# Mutating a minibinder against an HTH iclR-type domain-containing protein

The target was an HTH iclR-type domain-containing protein from Candidatus Aenigmatarchaeota archaeon.

Target sequence: MIISAKMSDPKQVIIDILKKHPEGLTLQKIAQLTNMNRLTATKYVHELIGAGIVYQRKVGVAKLCYLKERYIKLVKEEEVLEKLKKIS

Starting binder sequence: SNEERRDENELIDYLYFLVALVAKGEISPEVGMEFVLEIRRMWLGAGYDFPRAARDVPRVLAILERMAQ

Co-folded model of the target and the binder:
């Protein structure tokens, strides 16, 4: 059994999961999808937030995590789509 | 309160953000609908009253259903 876990940096594992989920993920969901305990996932996510790589926003009662640069790009694209909807 | 109103505005923004993601092909309409319903279930389970968001949920679901067809 060589490197299916890859010896990947736990932060990189979280980054890779967030790439697949542009809708945003809670810490609970990140922990589940990466097979980390909740405290471990929380630690790494907070480090990624402090590094400016992850963005967290409150949505209702949920706190959703995103890759910051991806989220900014998607928000900018959303603004264009809203303009097109006004035309129709 | 002002804090509740801002929280509700963020929630409404998220509902339409999901629509935008589906429109771009980033997520499927089915995934979009799943998250709309999951977020609603979470705020109702926590006892929050978000009447503007609750009014928008059926509108957003209808949009997503149309996109799935």

All structures and binding effects described here, however plausible, were computed rather than measured.

## F17H

Applied to the starting binder, F17H was predicted to be detrimental to binding. Phe17, in the binder's first helix, had packed against the target's Tyr66, Tyr71 and Leu74. Histidine left that group to hydrogen-bond with target Glu78, and binder Tyr14 lost contact with target Arg57. The new polar bond probably could not repay the loss of hydrophobic packing, and the starting design remained the baseline.

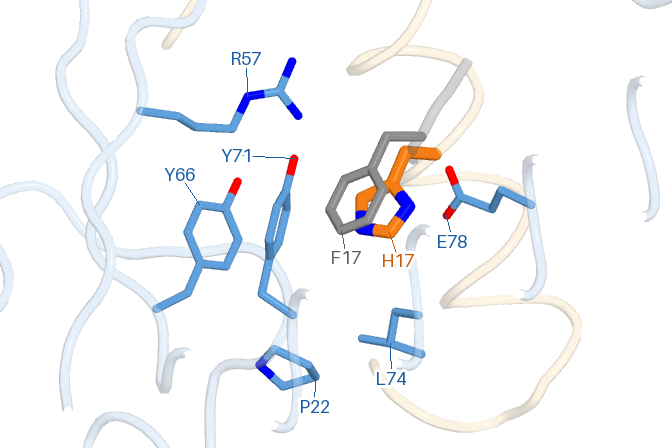
F17H, with the old side chain in gray, the new one in orange and target residues, including Tyr66, Tyr71, Leu74 and Glu78, in blue. The close-ups each come from a single predicted structure, whose polar contacts are dashed; the text goes by what most predictions agree on, which may be fewer bonds.

## Y14K

Introducing Y14K lowered the binder's predicted affinity. Tyr14, also in the first helix, had hydrogen-bonded to the backbone of target Glu23 while lying against Arg57, Val59 and Leu64. Lysine kept all but the Arg57 contact and added a hydrogen bond to target Tyr66. Although some contacts formed elsewhere, binder Phe17 lost target Tyr66 and Tyr71, and binder Leu21 lost target Pro22. A flexible chain may have supported the surrounding interface less well than a rigid ring.

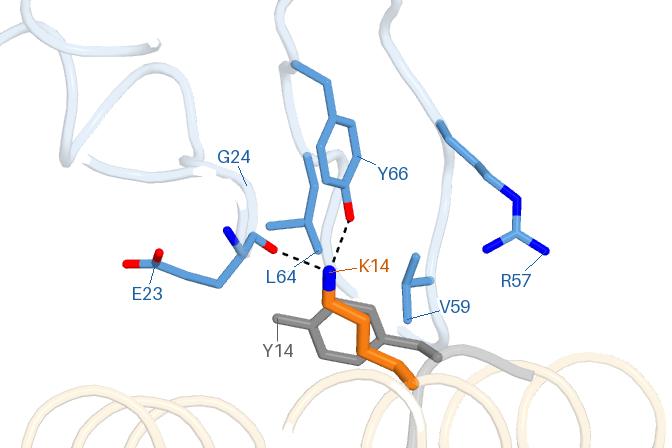
Y14K beside target Glu23, Arg57, Val59, Leu64 and Tyr66.

## L11Q

L11Q was expected to weaken binding. Leu11, in the binder's first helix, had rested on Gly60 in a target loop. Glutamine instead touched target Val59 and hydrogen-bonded to its backbone, while the salt bridge from binder Glu10 to target Arg57 disappeared. Glycine leaves the backbone open to close packing, and leucine seemed the better cover for it.

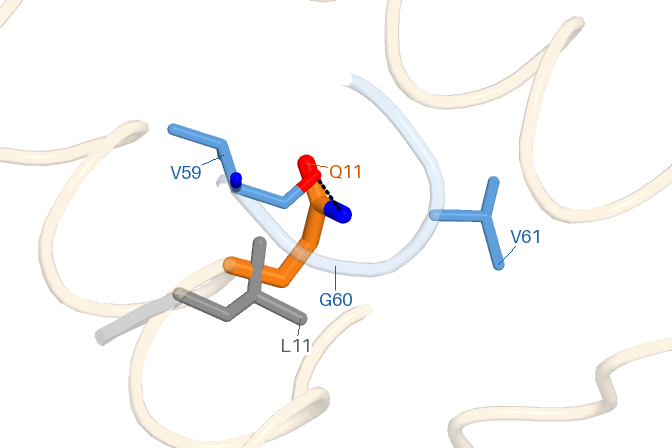
L11Q near target Val59, Gly60 and Val61.

## K24R

In this binder, K24R was predicted to be neutral for binding. Lys24, late in the first helix, had formed a salt bridge with target Glu77. Arginine preserved it, packed against target Glu77 and Glu78, and hydrogen-bonded to the backbone of Leu74, though binder Tyr14 lost target Arg57. Either positive side chain appeared to serve, and the baseline kept lysine.

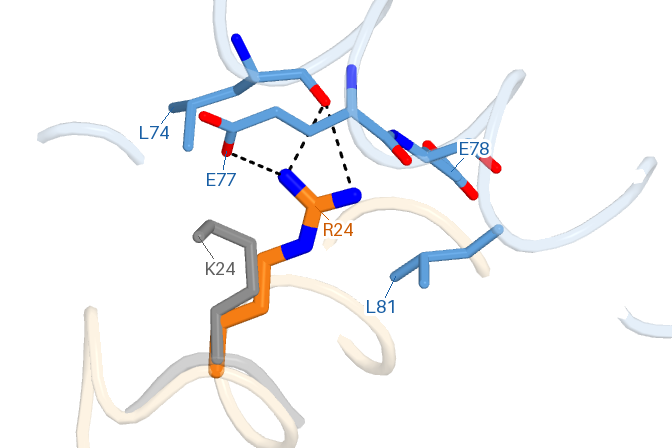
K24R with target Leu74, Glu77, Glu78 and Leu81.

## I39Y

Introducing I39Y into the binder's second helix reduced its computed affinity. Ile39 had sat against target Val59, whereas tyrosine lay on the target's Ala62 and Leu64. The compact, branched side chain may have fitted this nonpolar surface better than a long ring with a polar tip.

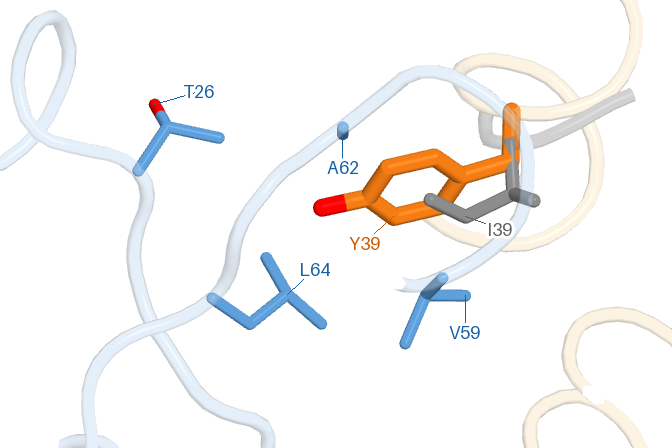
I39Y alongside target Val59, Ala62 and Leu64.

## L21R

L21R was expected to weaken binding greatly. From the binder's first helix, Leu21 had touched both a target loop, at Pro22 and Glu23, and a target helix, at Leu74. The arginine variant could not be placed reliably, so its contacts offered no explanation. One possibility was that a long, charged side chain did not fit the space between these two elements.

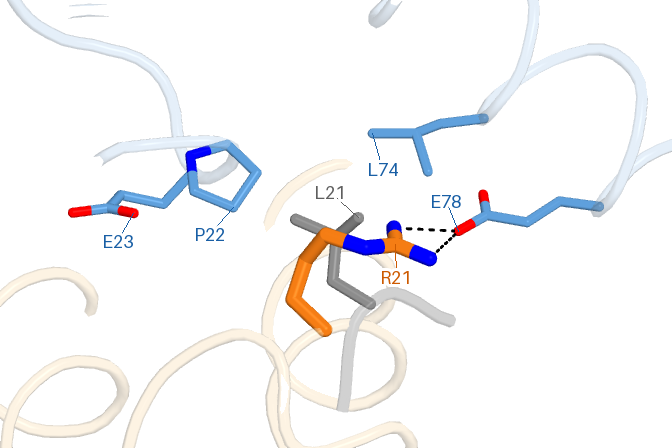
L21R with target Pro22, Glu23, Leu74 and Glu78.

## F35N

Applied to this binder, F35N was predicted to be highly beneficial for binding. Phe35, in the second helix, had pressed against target Glu23, while asparagine only grazed the target's Glu23 and Gly24. No new interaction accounted for so large a gain. Removing a bulky hydrophobic ring may have relieved crowding or left the glutamate better exposed to water. The F35N variant became the baseline.

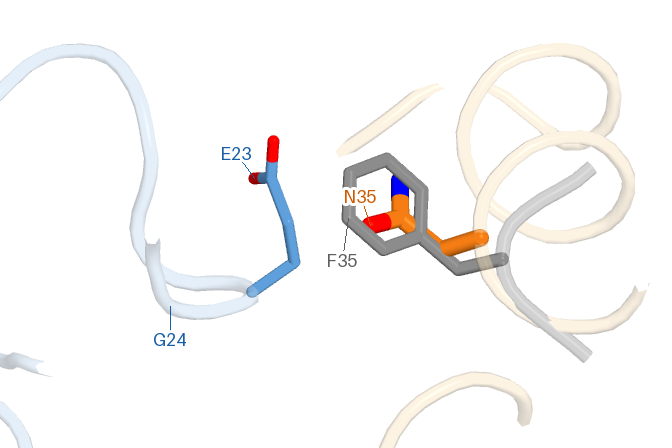
F35N next to target Glu23 and Gly24.

## F17N

Introducing F17N into the F35N baseline lowered its modelled affinity. Asparagine kept the contact with target Leu74 and hydrogen-bonded to Arg57, but gave up phenylalanine's packing against target Tyr66 and Tyr71. Binder Tyr14 also lost its hydrogen bond to target Glu23 and its contact with Arg57. As with histidine, a polar group seemed a poor trade for a hydrophobic ring.

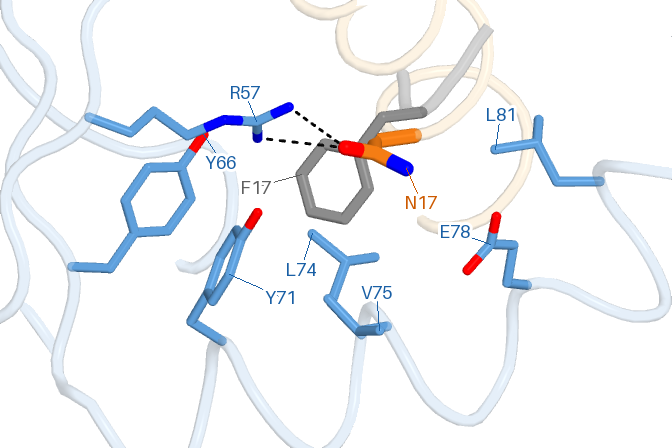
F17N among target Arg57, Tyr66, Tyr71 and Leu74.

## Y14S

Y14S was expected to make binding much weaker. Serine hydrogen-bonded to target Arg57 and still touched Val59, but it lacked tyrosine's contacts with target Leu64 and the Glu23 backbone. Together with the lysine variant, this suggested that binder position 14 needed both the reach to make that backbone bond and a broad surface for packing.

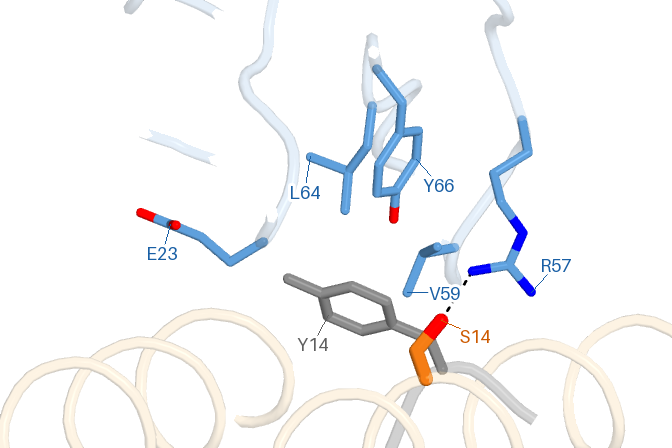
Y14S with target Glu23, Arg57, Val59 and Leu64.

## L21Y

On this baseline, L21Y was predicted to be strongly detrimental to binding. Of leucine's target partners, tyrosine retained Pro22 but lost Glu23 and Leu74. The wider interface shifted too: binder Glu10 and Tyr14 parted from target Arg57, and binder Phe17 from target Tyr66. New contacts, including a salt bridge from binder Glu34 to target Lys29, apparently did not compensate. The larger ring may have pushed the binder out of its usual seating.

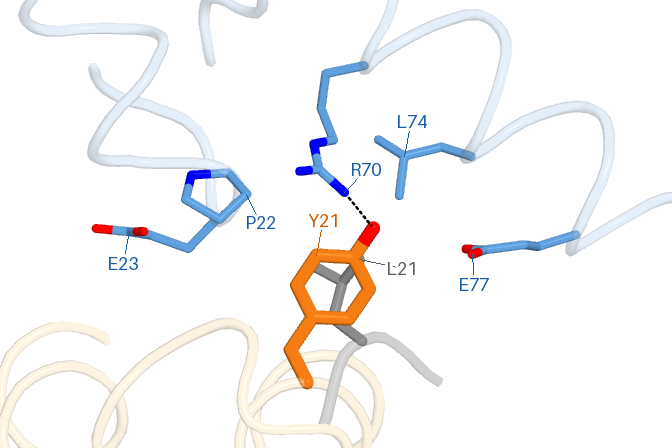
L21Y near target Pro22, Glu23 and Leu74.

## I27Y

Introducing I27Y sharply lowered the predicted affinity. Ile27, in the loop after the binder's first helix, had packed against target Pro22 and Glu23, and tyrosine touched the same residues. Binder Tyr14 lost target Arg57, but that had also happened in the neutral K24R variant, so the contacts did not explain the drop. Extra bulk beside this target loop was a possible cause.

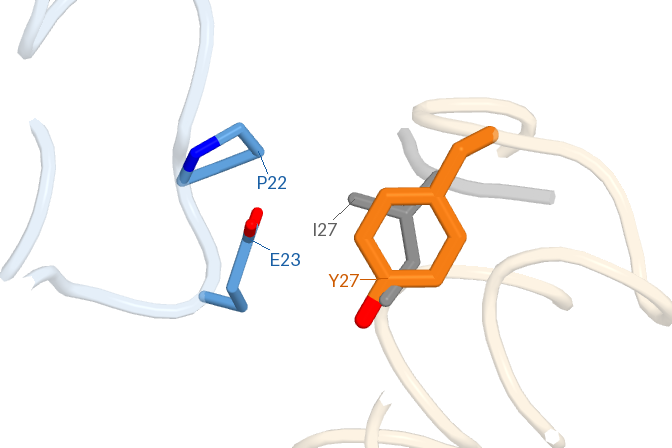
I27Y beside target Pro22 and Glu23.

## E26K

E26K was expected to leave binding about as it was. Glu26, in the same binder loop, had formed a salt bridge with target Arg70 and leaned on Leu74. Lysine lost the bridge and only brushed the target's Pro22 and Leu74. Tolerance of a charge reversal suggested that the bridge contributed little, as is common when water competes for charged groups. The baseline kept glutamate.

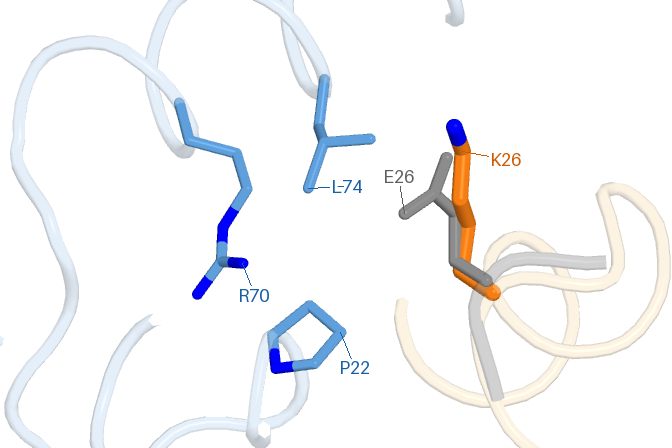
E26K with target Pro22, Arg70 and Leu74.

## L21E

Applied to the baseline, L21E was predicted to be very harmful to binding. Glutamate exchanged leucine's packing against target Pro22, Glu23 and Leu74 for a salt bridge with Arg70. Binder Glu10 switched from target Arg57 to Lys58, and binder Tyr14 and Phe17 lost target Arg57 and Tyr66, respectively. Taken with arginine and tyrosine, the result pointed to a need for a moderately sized, nonpolar side chain here.

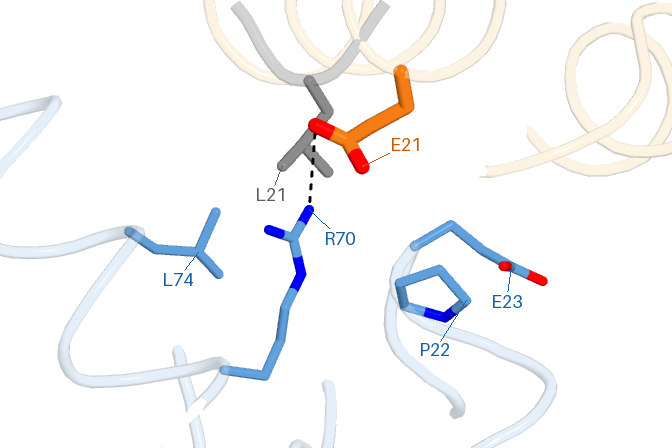
L21E among target Pro22, Glu23, Arg70 and Leu74.

## A20K

Introducing A20K kept the binder's computed affinity roughly unchanged. In the baseline, Ala20 of the first helix scarcely reached target Glu78. Lysine packed against that residue without forming a salt bridge, while binder Asp13 gained one with target Arg57. The cost of ordering a flexible, charged side chain may have offset these contacts, and the mutation was not carried forward.

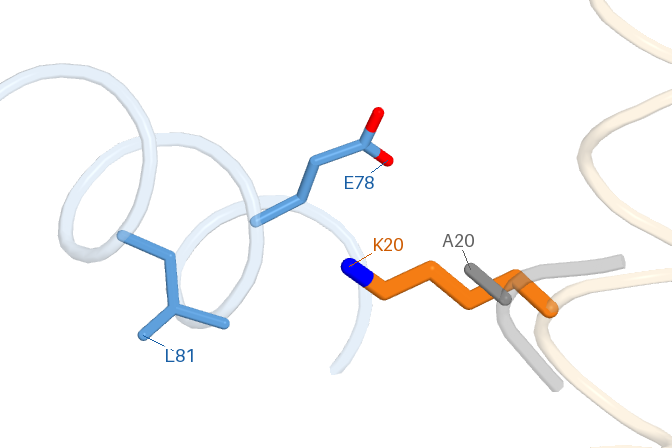
A20K near target Glu78 and Leu81.

## F17L

F17L was expected to weaken binding. Leucine only skimmed target Tyr71 and Leu74 and missed Tyr66, all of which phenylalanine had packed against. Binder Tyr14 again lost its hydrogen bond to target Glu23 and its contact with Arg57. Since leucine is nonpolar too, hydrophobicity alone seemed insufficient, and the size and shape of the phenyl ring probably mattered as well.

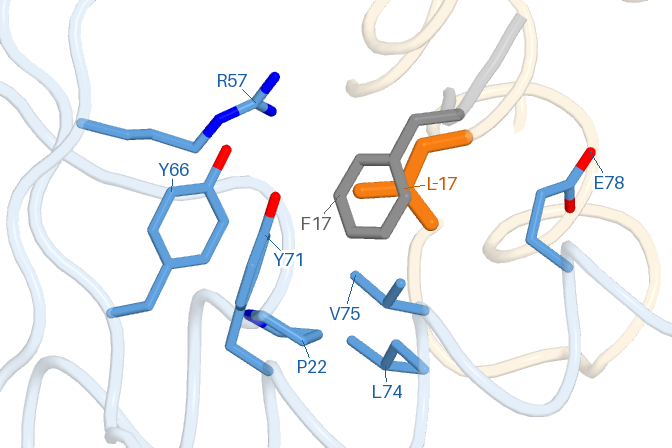
F17L with target Arg57, Tyr66, Tyr71 and Leu74.

## A20F

Applied to this binder, A20F was predicted to be beneficial for binding. Where alanine had hardly met target Glu78, phenylalanine lay along the target helix against Leu74, Glu77, Glu78 and Leu81, although binder Phe17 lost target Tyr66. The ring probably helped by covering the leucines and the nonpolar stems of the glutamates, a broader surface than lysine had reached. The mutation joined F35N in the baseline.

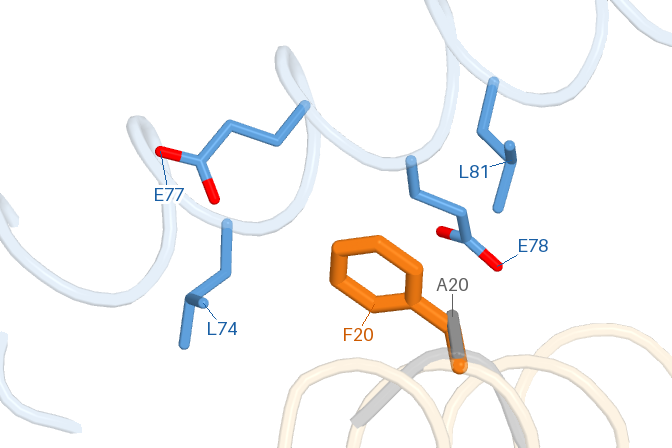
A20F alongside target Leu74, Glu77, Glu78 and Leu81.

## F35N/A20F

The best design of the series carried F35N/A20F and was predicted to bind far better than the starting binder, with a confidently modelled interface.

Final binder sequence: SNEERRDENELIDYLYFLVFLVAKGEISPEVGMENVLEIRRMWLGAGYDFPRAARDVPRVLAILERMAQ

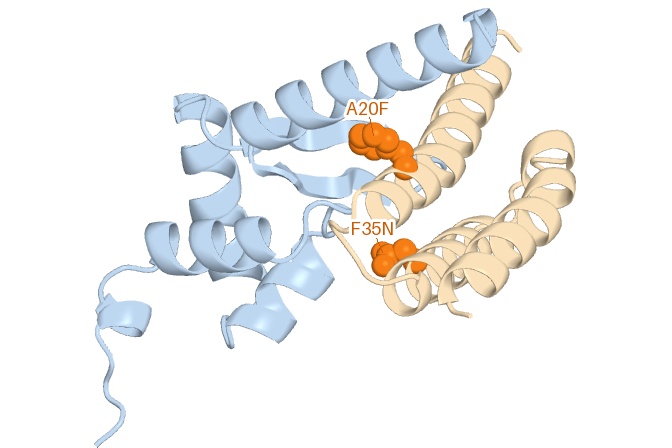
The whole F35N/A20F complex, with the target in pale blue, the binder in pale orange and the mutated side chains as orange spheres.

## What the target wanted from a binder

The predictions favored an interface carried by aromatic and nonpolar side chains on the binder's first helix. They preferred leucine at position 11 over target Gly60, and tyrosine at 14 to span target Arg57, Val59, Leu64 and the Glu23 backbone. Phenylalanines at 17 and 20 suited the target's helical surface from Tyr71 to Leu81, and leucine at 21 suited the space between target Glu23 and Leu74.

Near the target's Pro22 to Gly24 loop, the predictions favored modest size: isoleucine at binder position 27 and a small polar residue, asparagine, at 35. Isoleucine was also preferred at 39, against target Val59. The binder's charged positions 24 and 26 were more forgiving, accepting arginine and lysine, respectively.

The predictions argued against aromatic bulk at binder positions 21, 27, 35 and 39, charge at 21, and replacing the rings at 14 and 17 with smaller or more flexible groups. They also disfavored giving up close packing at 11, 14, 17 or 21 for a new hydrogen bond or salt bridge.